Q: How does a small binder hold on to a surface where arginines surround exposed strands bearing both polar and hydrophobic side chains? The target is the ribonuclease P protein component from Chloroflexota.

Target sequence: MKRKYRLSEKEQFQRVRREGRSWSNRLAVLCAQRNDLGHNRYGFAVSRRIGKAVVRNRVKRLLREAIRLRHDTIKPGWDLVFIARGPIRTATFQMVDDAVVELLQRASLLYKNEDTRTDTD

Starting minibinder, 68 residues: MARLDFSEFKERMQRLLERDFDNFHEKFRRIVRELARARGVEITEEDLKELEDEILNEWFRRNPDRFE

Computed backbone of the complex, before any changes:
Amino acid sequence: MKRKYRLSEKEQFQRVRREGRSWSNRLAVLCAQRNDLGHNRYGFAVSRRIGKAVVRNRVKRLLREAIRLRHDTIKPGWDLVFIARGPIRTATFQMVDDAVVELLQRASLLYKNEDTRTDTD
Amino acid sequence: MARLDFSEFKERMQRLLERDFDNFHEKFRRIVRELARARGVEITEEDLKELEDEILNEWFRRNPDRFE
């Protein structure tokens, strides 16, 4: 993920949390706020409560990969912060991926495909 | 949910979040389900998700610097 697609500054994360909307599930919280850019920016907050550095780096990697797979289907113009919750420590990639998709769907940030089981017309 | 006094409940949930952000999801859902059962009120999965989202959104508005 290129640098222009990253939130990296403390104030950027705080602004999204303070002013955006939030959606949650067992593994993560998504905070989202519109921006005036022609693209999204993504931030991943994985605090020391999650574990040691190797665990935190794995969690960040799994979250980034889930976003990378959907980059083209996520509506542009948003600053998005994903905040890890404790149970993510032992989650598989599939569990993380499902959690990210659910949050994006509930936030209405995915382009509609009208396909939940591949049997829609 | 319109029949519950949510102001005091929501403040209690803010304090629970402060104590245990990582396990709040399961604790919150257990508490709400117990309250609903005790009052004979039906609660859907969607209701639980929306209420938790509201509580978390308020919590982050109050505490934007948490878990940096």

A: It has to make up for the water it displaces, by pairing charges, satisfying hydrogen bonds and covering nonpolar surface. Structures and outcomes here are computed rather than measured, each effect coming from a comparison of predicted interfaces. Every swap is in the binder, and each variant is judged against the working design, the best so far.

Q: In the binder's third helix, N57 rests against the target's S22 and hydrogen-bonds to its backbone and side chain. What does N to Q at position 57 do?

A: Affinity is expected to stay about the same, so asparagine remains. Glutamine keeps the backbone bond and reaches target R21 but loses the bond to the serine side chain, perhaps an even trade.

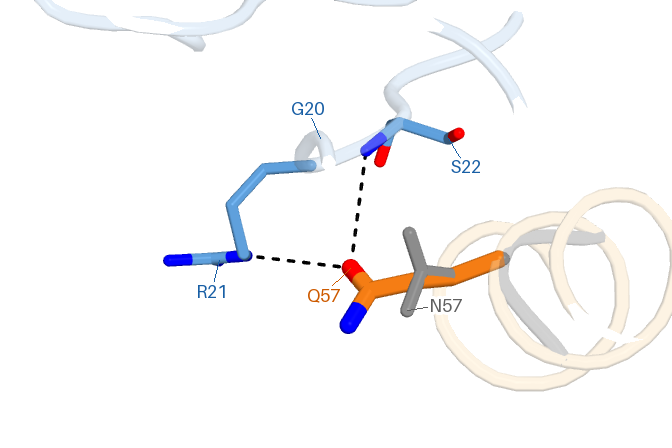
N to Q at position 57, with the old side chain gray, the new one orange and target G20, R21 and S22 blue. Here and below, any dashes link polar atoms that lie close in one sampled model; the text goes by what most predictions agree on, which may be fewer bonds.

Q: Binder E52, in the same helix, forms a salt bridge with target R85. What about E to L at position 52?

A: That is expected to reduce affinity. Leucine only grazes target S24, which probably cannot repay the lost charge pair.

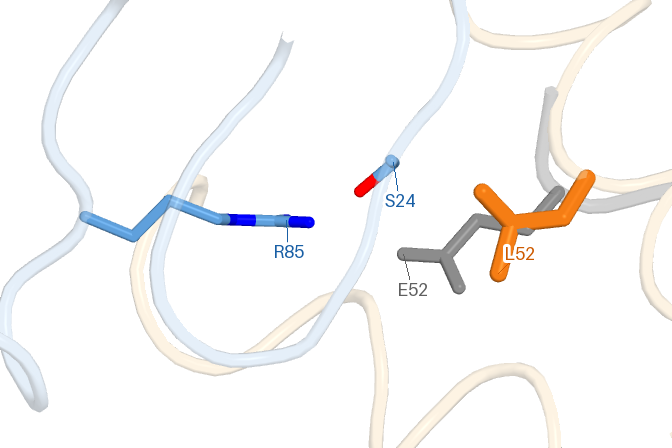
E to L at position 52, with target S24 and R85.

Q: Binder F60 lies against the target's R17, V29, C31 and I83. How does F to A at position 60 fare?

A: It is expected to reduce affinity greatly, and no reliable bound arrangement emerges. A methyl group is likely too small to cover this largely hydrophobic patch.

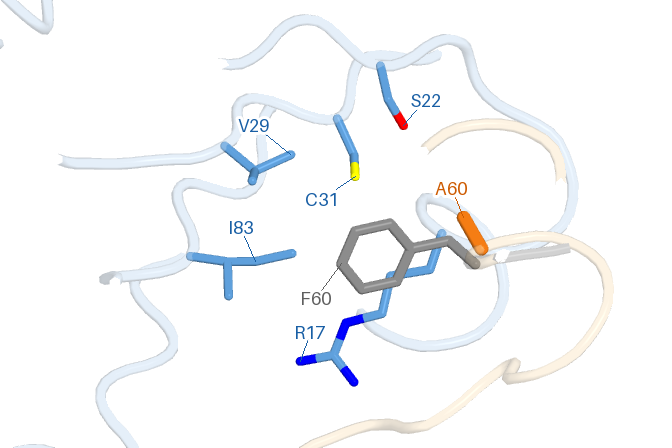
F to A at position 60, overlaid on the working design's pose, with target R17, V29, C31 and I83.

Q: From a binder loop, D22 contacts target R85 and G86, hydrogen-bonding to the glycine's backbone. What follows from D to Q at position 22?

A: A large loss of affinity is expected. The binder's placement becomes uncertain, possibly because a longer, neutral side chain fits poorly in this arginine-rich corner.

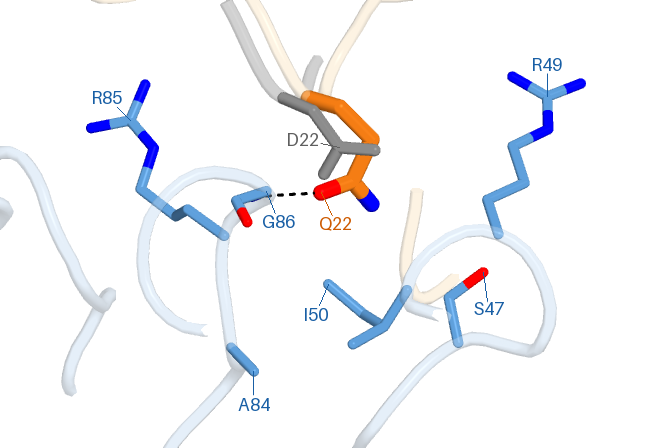
D to Q at position 22, with target S47, R49, R85 and G86.

Q: Binder D53 touches target W23, hydrogen-bonds to S24 through its backbone and side chain, and pairs with R106. And D to W at position 53?

A: This swap is expected to reduce affinity sharply, leaving no trustworthy model of the complex. Tryptophan presumably crowds the site while offering neither the charge nor the hydrogen-bond acceptors of aspartate.

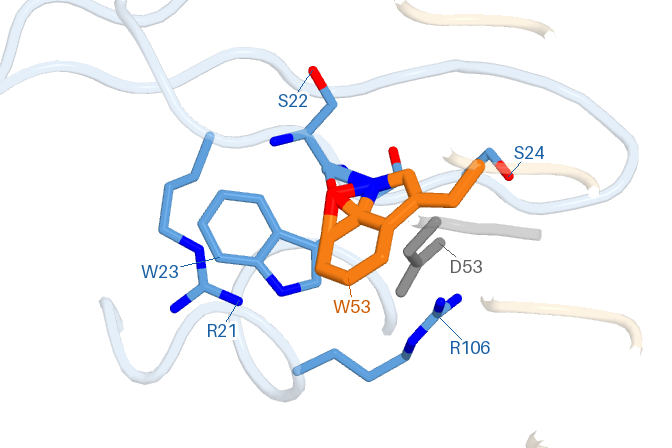
D to W at position 53, with target W23, S24 and R106.

Q: In the binder's tail, P64 nestles against target Q14 and R18, with a backbone hydrogen bond to R17. What happens with P to Y at position 64?

A: Expected affinity falls steeply, and the binder has no clear docking position. Proline restricts backbone rotation, so it may shape the tail in a way tyrosine cannot.

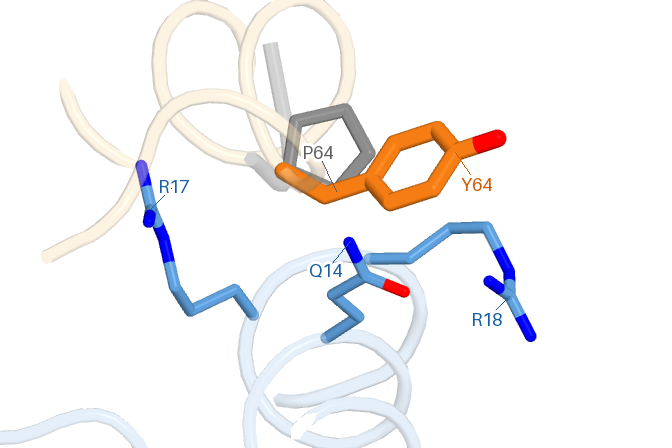
P to Y at position 64, with target Q14, R17 and R18.

Q: The binder's loop residue F21 sits on target V29, I83 and R85. What comes of F to Q at position 21?

A: Glutamine is expected to reduce affinity substantially. There is no dependable structure to inspect, but a polar amide seems a poor replacement for a ring covering valine and isoleucine.

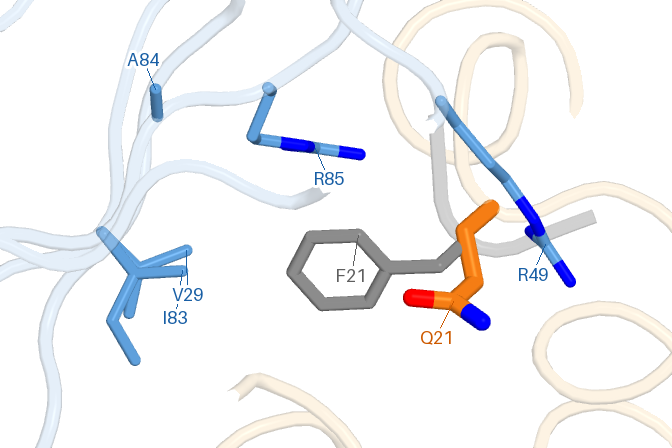
F to Q at position 21, with target V29, I83 and R85.

Q: Binder R66 is linked to target R17 by a backbone hydrogen bond. How about R to M at position 66?

A: Lower affinity is expected. Methionine merely brushes R17, and binder P64 loses contact with target R18, while binder D65 trades packing on target Q14 for a hydrogen bond. The arginine side chain may help position the tail, even though its contact involves the backbone.

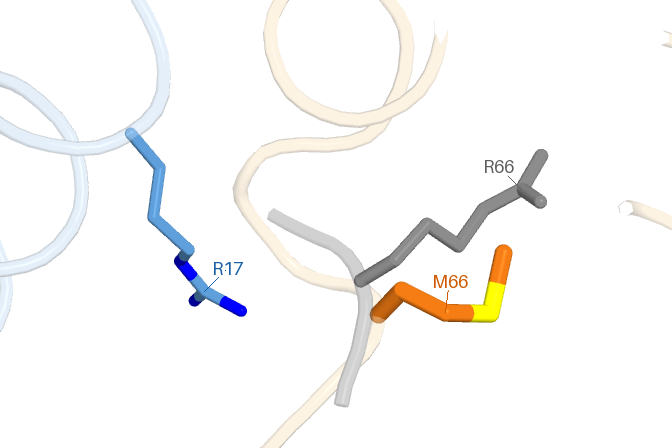
R to M at position 66, with target R17.

Q: Back at binder D22, beside target R85 and G86, what does D to E at position 22 give?

A: It is expected to reduce affinity. Glutamate hydrogen-bonds to target S47, lies against R49 and G86, and bonds to G86 backbone to backbone. Binder R19 also gains a backbone hydrogen bond to target R49. These added contacts don't explain the loss, though aspartate's shorter reach may simply fit better.

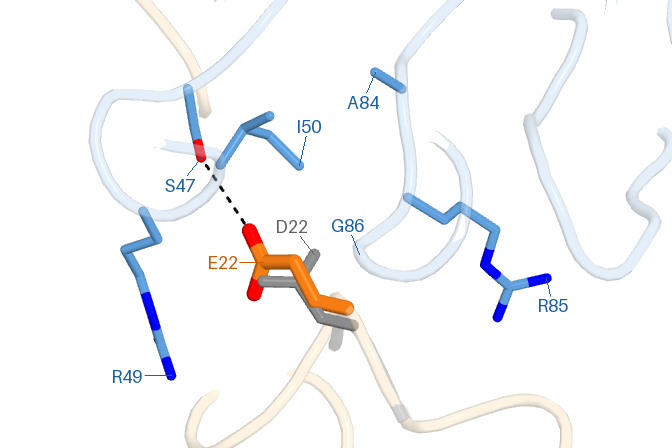
D to E at position 22, with target S47, R49 and G86.

Q: Binder L56, in the third helix, makes only glancing contact with target S24, V29 and R85. What about L to P at position 56?

A: Affinity is expected to drop a long way, with no convincing bound position. Proline lacks the backbone NH that a helix uses for hydrogen bonding, so it probably distorts the segment carrying binder D53 and F60.

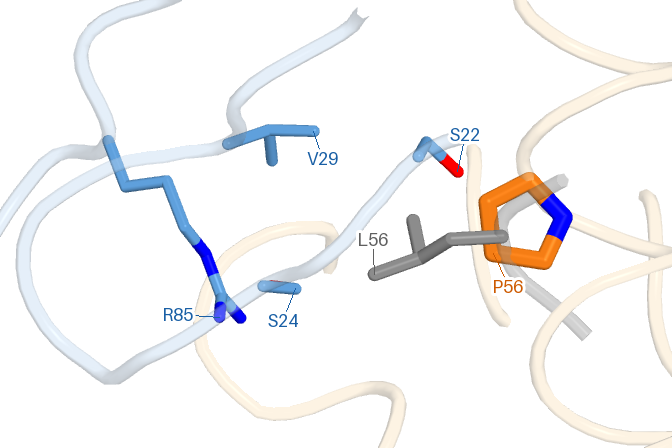
L to P at position 56, with target S24, V29 and R85.

Q: Binder F67 leans on target S47 and R49 and has a backbone hydrogen bond to R17. What is the effect of F to E at position 67?

A: The swap is expected to reduce affinity. Glutamate hardly reaches S47, and binder P64 also loses its bond to R17. Even near arginines, the ring's packing appears more useful here than a negative charge.

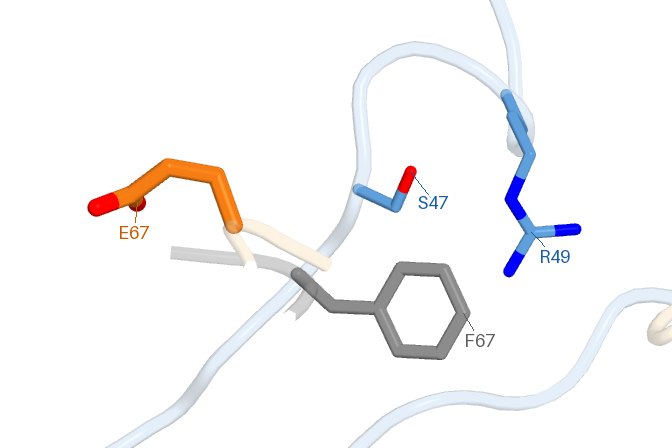
F to E at position 67, with target S47 and R49.

Q: Returning to binder D53 and its target partners W23, S24 and R106, how does D to L at position 53 do?

A: Much weaker binding is predicted, and the complex cannot be modelled with confidence. Leucine is far closer to aspartate in size than tryptophan is, which suggests that lost polar chemistry is the shared problem.

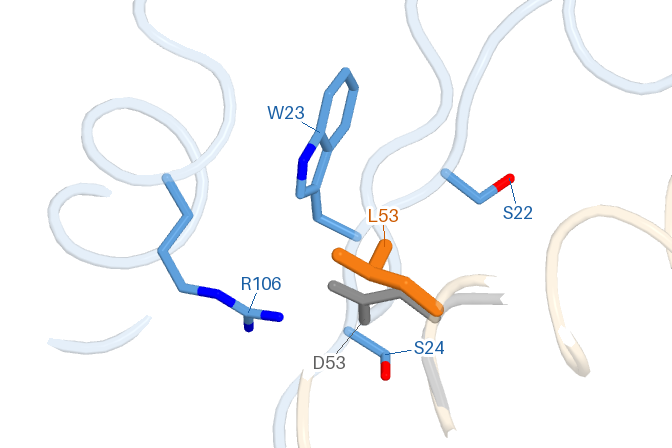
D to L at position 53, overlaid on the working design's pose, with target W23, S24 and R106.

Q: Binder R66 has that backbone link to target R17. What of R to Q at position 66?

A: It is expected to reduce affinity greatly, and the binding arrangement is left in doubt. Both replacements remove a positive charge that may organize the tail, but the contacts don't show why glutamine costs more than methionine.

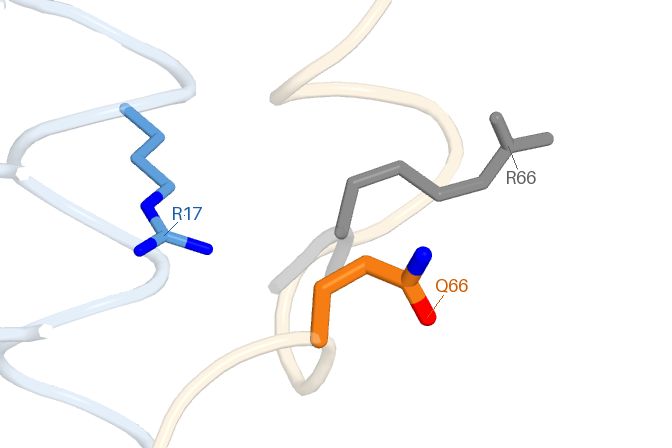
R to Q at position 66, with target R17.

Q: And P to K at position 64, where the binder's proline meets target Q14, R17 and R18?

A: A steep decline in affinity is expected, without a reliable placement. As with tyrosine, the tail may lose its shape, and lysine could also be repelled by the target's arginines.

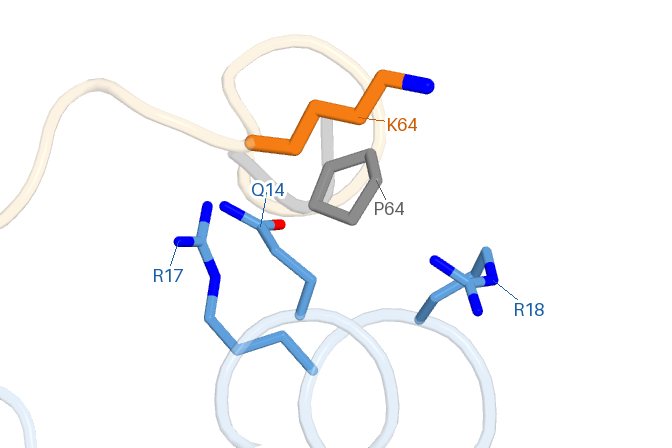
P to K at position 64, with target Q14, R17 and R18.

Q: Binder F60 covers target R17, V29, C31 and I83. What does F to L at position 60 do?

A: It is expected to enhance affinity, and this variant becomes the working design. Leucine touches those residues and target S22 only lightly, while binder L56 now settles against V29. A medium-sized hydrophobic group may let the helix seat better while retaining coverage that alanine lacks.

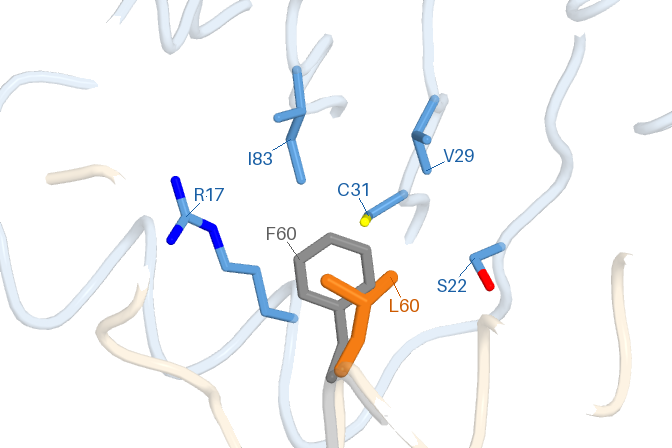
F to L at position 60, with target R17, S22, V29, C31 and I83.

Q: Binder E54, also in the third helix, has no lasting contact with the target. How does E to Y at position 54 fare?

A: Tyrosine is expected to reduce affinity. It finds no steady partner either, although binder F67 gains contact with target I83. The contacts leave this unexplained, but losing negative charge near a basic target could contribute.

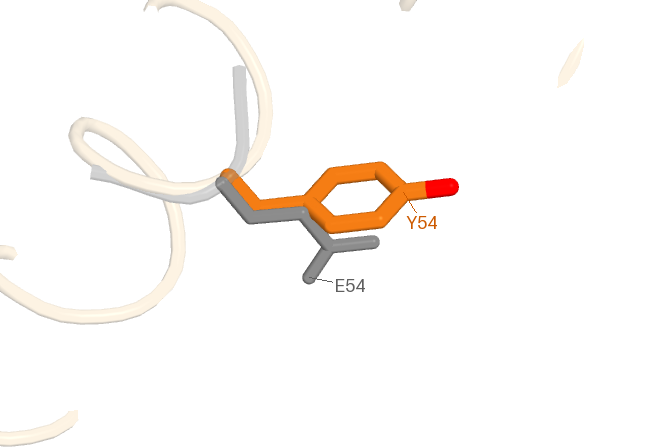
E to Y at position 54, with no target residue near enough to draw.

Q: Binder L56 now rests on target V29. What happens with L to V at position 56?

A: This is expected to enhance affinity greatly, so V56 joins L60 in the working design. Valine keeps the V29 contact, binder E52 comes against target S24, and L60 packs against target I83, though binder D53 loses its bond to the S24 side chain. The shorter residue plausibly lets its neighbors fit more snugly, without proline's disruption of the helix.

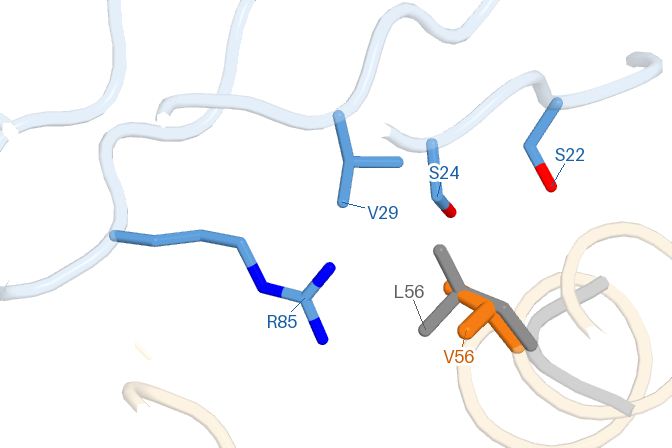
L to V at position 56, with target S22, S24, V29 and R85.

Q: In this design, binder F21 contacts target V29, R49, I83 and R85, with a backbone hydrogen bond to R85. What about F to L at position 21?

A: A large reduction in affinity is expected, and no well-defined complex appears. Hydrophobicity alone seems insufficient here, so the ring's breadth or flatness may matter.

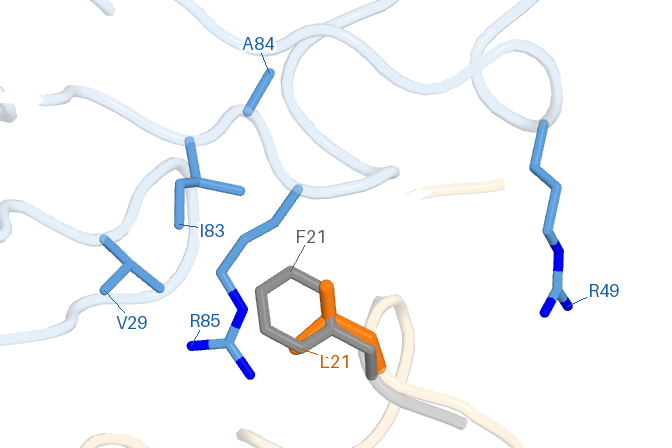
F to L at position 21, with target V29, R49, I83 and R85.

Q: With binder F21 making those same contacts, what does F to A at position 21 do?

A: It too is expected to reduce affinity sharply. Alanine keeps no persistent hold on the target. Binder D22 leaves target G86 and pairs with R89, while binder N57 loses its backbone bond to target S22. The ring probably anchors the loop and helps align the wider interface.

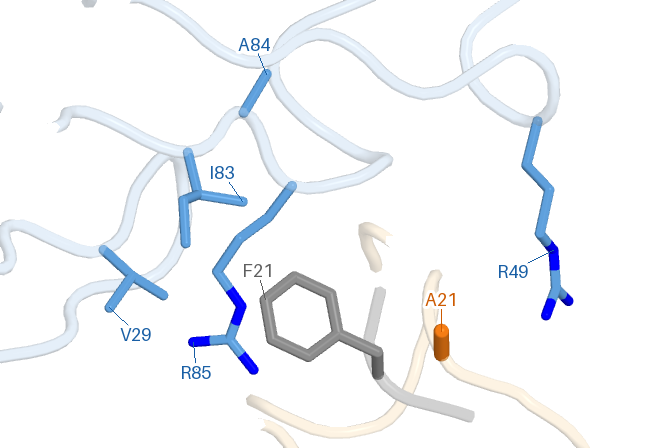
F to A at position 21, with target V29, R49, I83 and R85.

Q: Which design comes out best overall?

A: The one carrying F to L at position 60 and L to V at position 56. Together they are expected to enhance affinity greatly over the start, and the interface is predicted with confidence.

Final sequence: MARLDFSEFKERMQRLLERDFDNFHEKFRRIVRELARARGVEITEEDLKELEDEIVNEWLRRNPDRFE

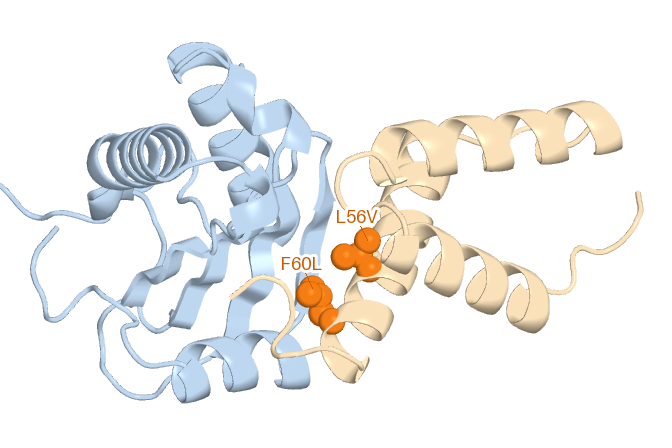
The whole final complex, with the target pale blue, the binder pale orange and the side chains that differ from the start as orange spheres.

Q: So what does this target want from a binder?

A: The predictions favor carefully sized hydrophobic groups over target V29 and I83: phenylalanine at binder position 21, valine at 56 and leucine at 60. The valine's benefit is seen only with L60 already present.

Around that patch, they favor well-placed acids. In the final design, binder D22 meets target R49 and the G86 backbone, binder E52 pairs with target R85, and binder D53 engages target R106 and the S24 backbone. Salt bridges from binder E26 to target R26 and from binder K49 to target E102 also appear, though no variant tests them. In the binder's tail, the predictions favor keeping P64 and R66 by target R17, and the F67 ring against target R49.

They disfavor proline within the contacting helix, alanine at 60, smaller or polar residues at 21, a longer side chain at 22, and uncharged replacements for the acids at 52, 53 and 54. Negative charge appears to help only in the right place, since glutamate at 67 lowers predicted affinity even on this arginine-rich surface.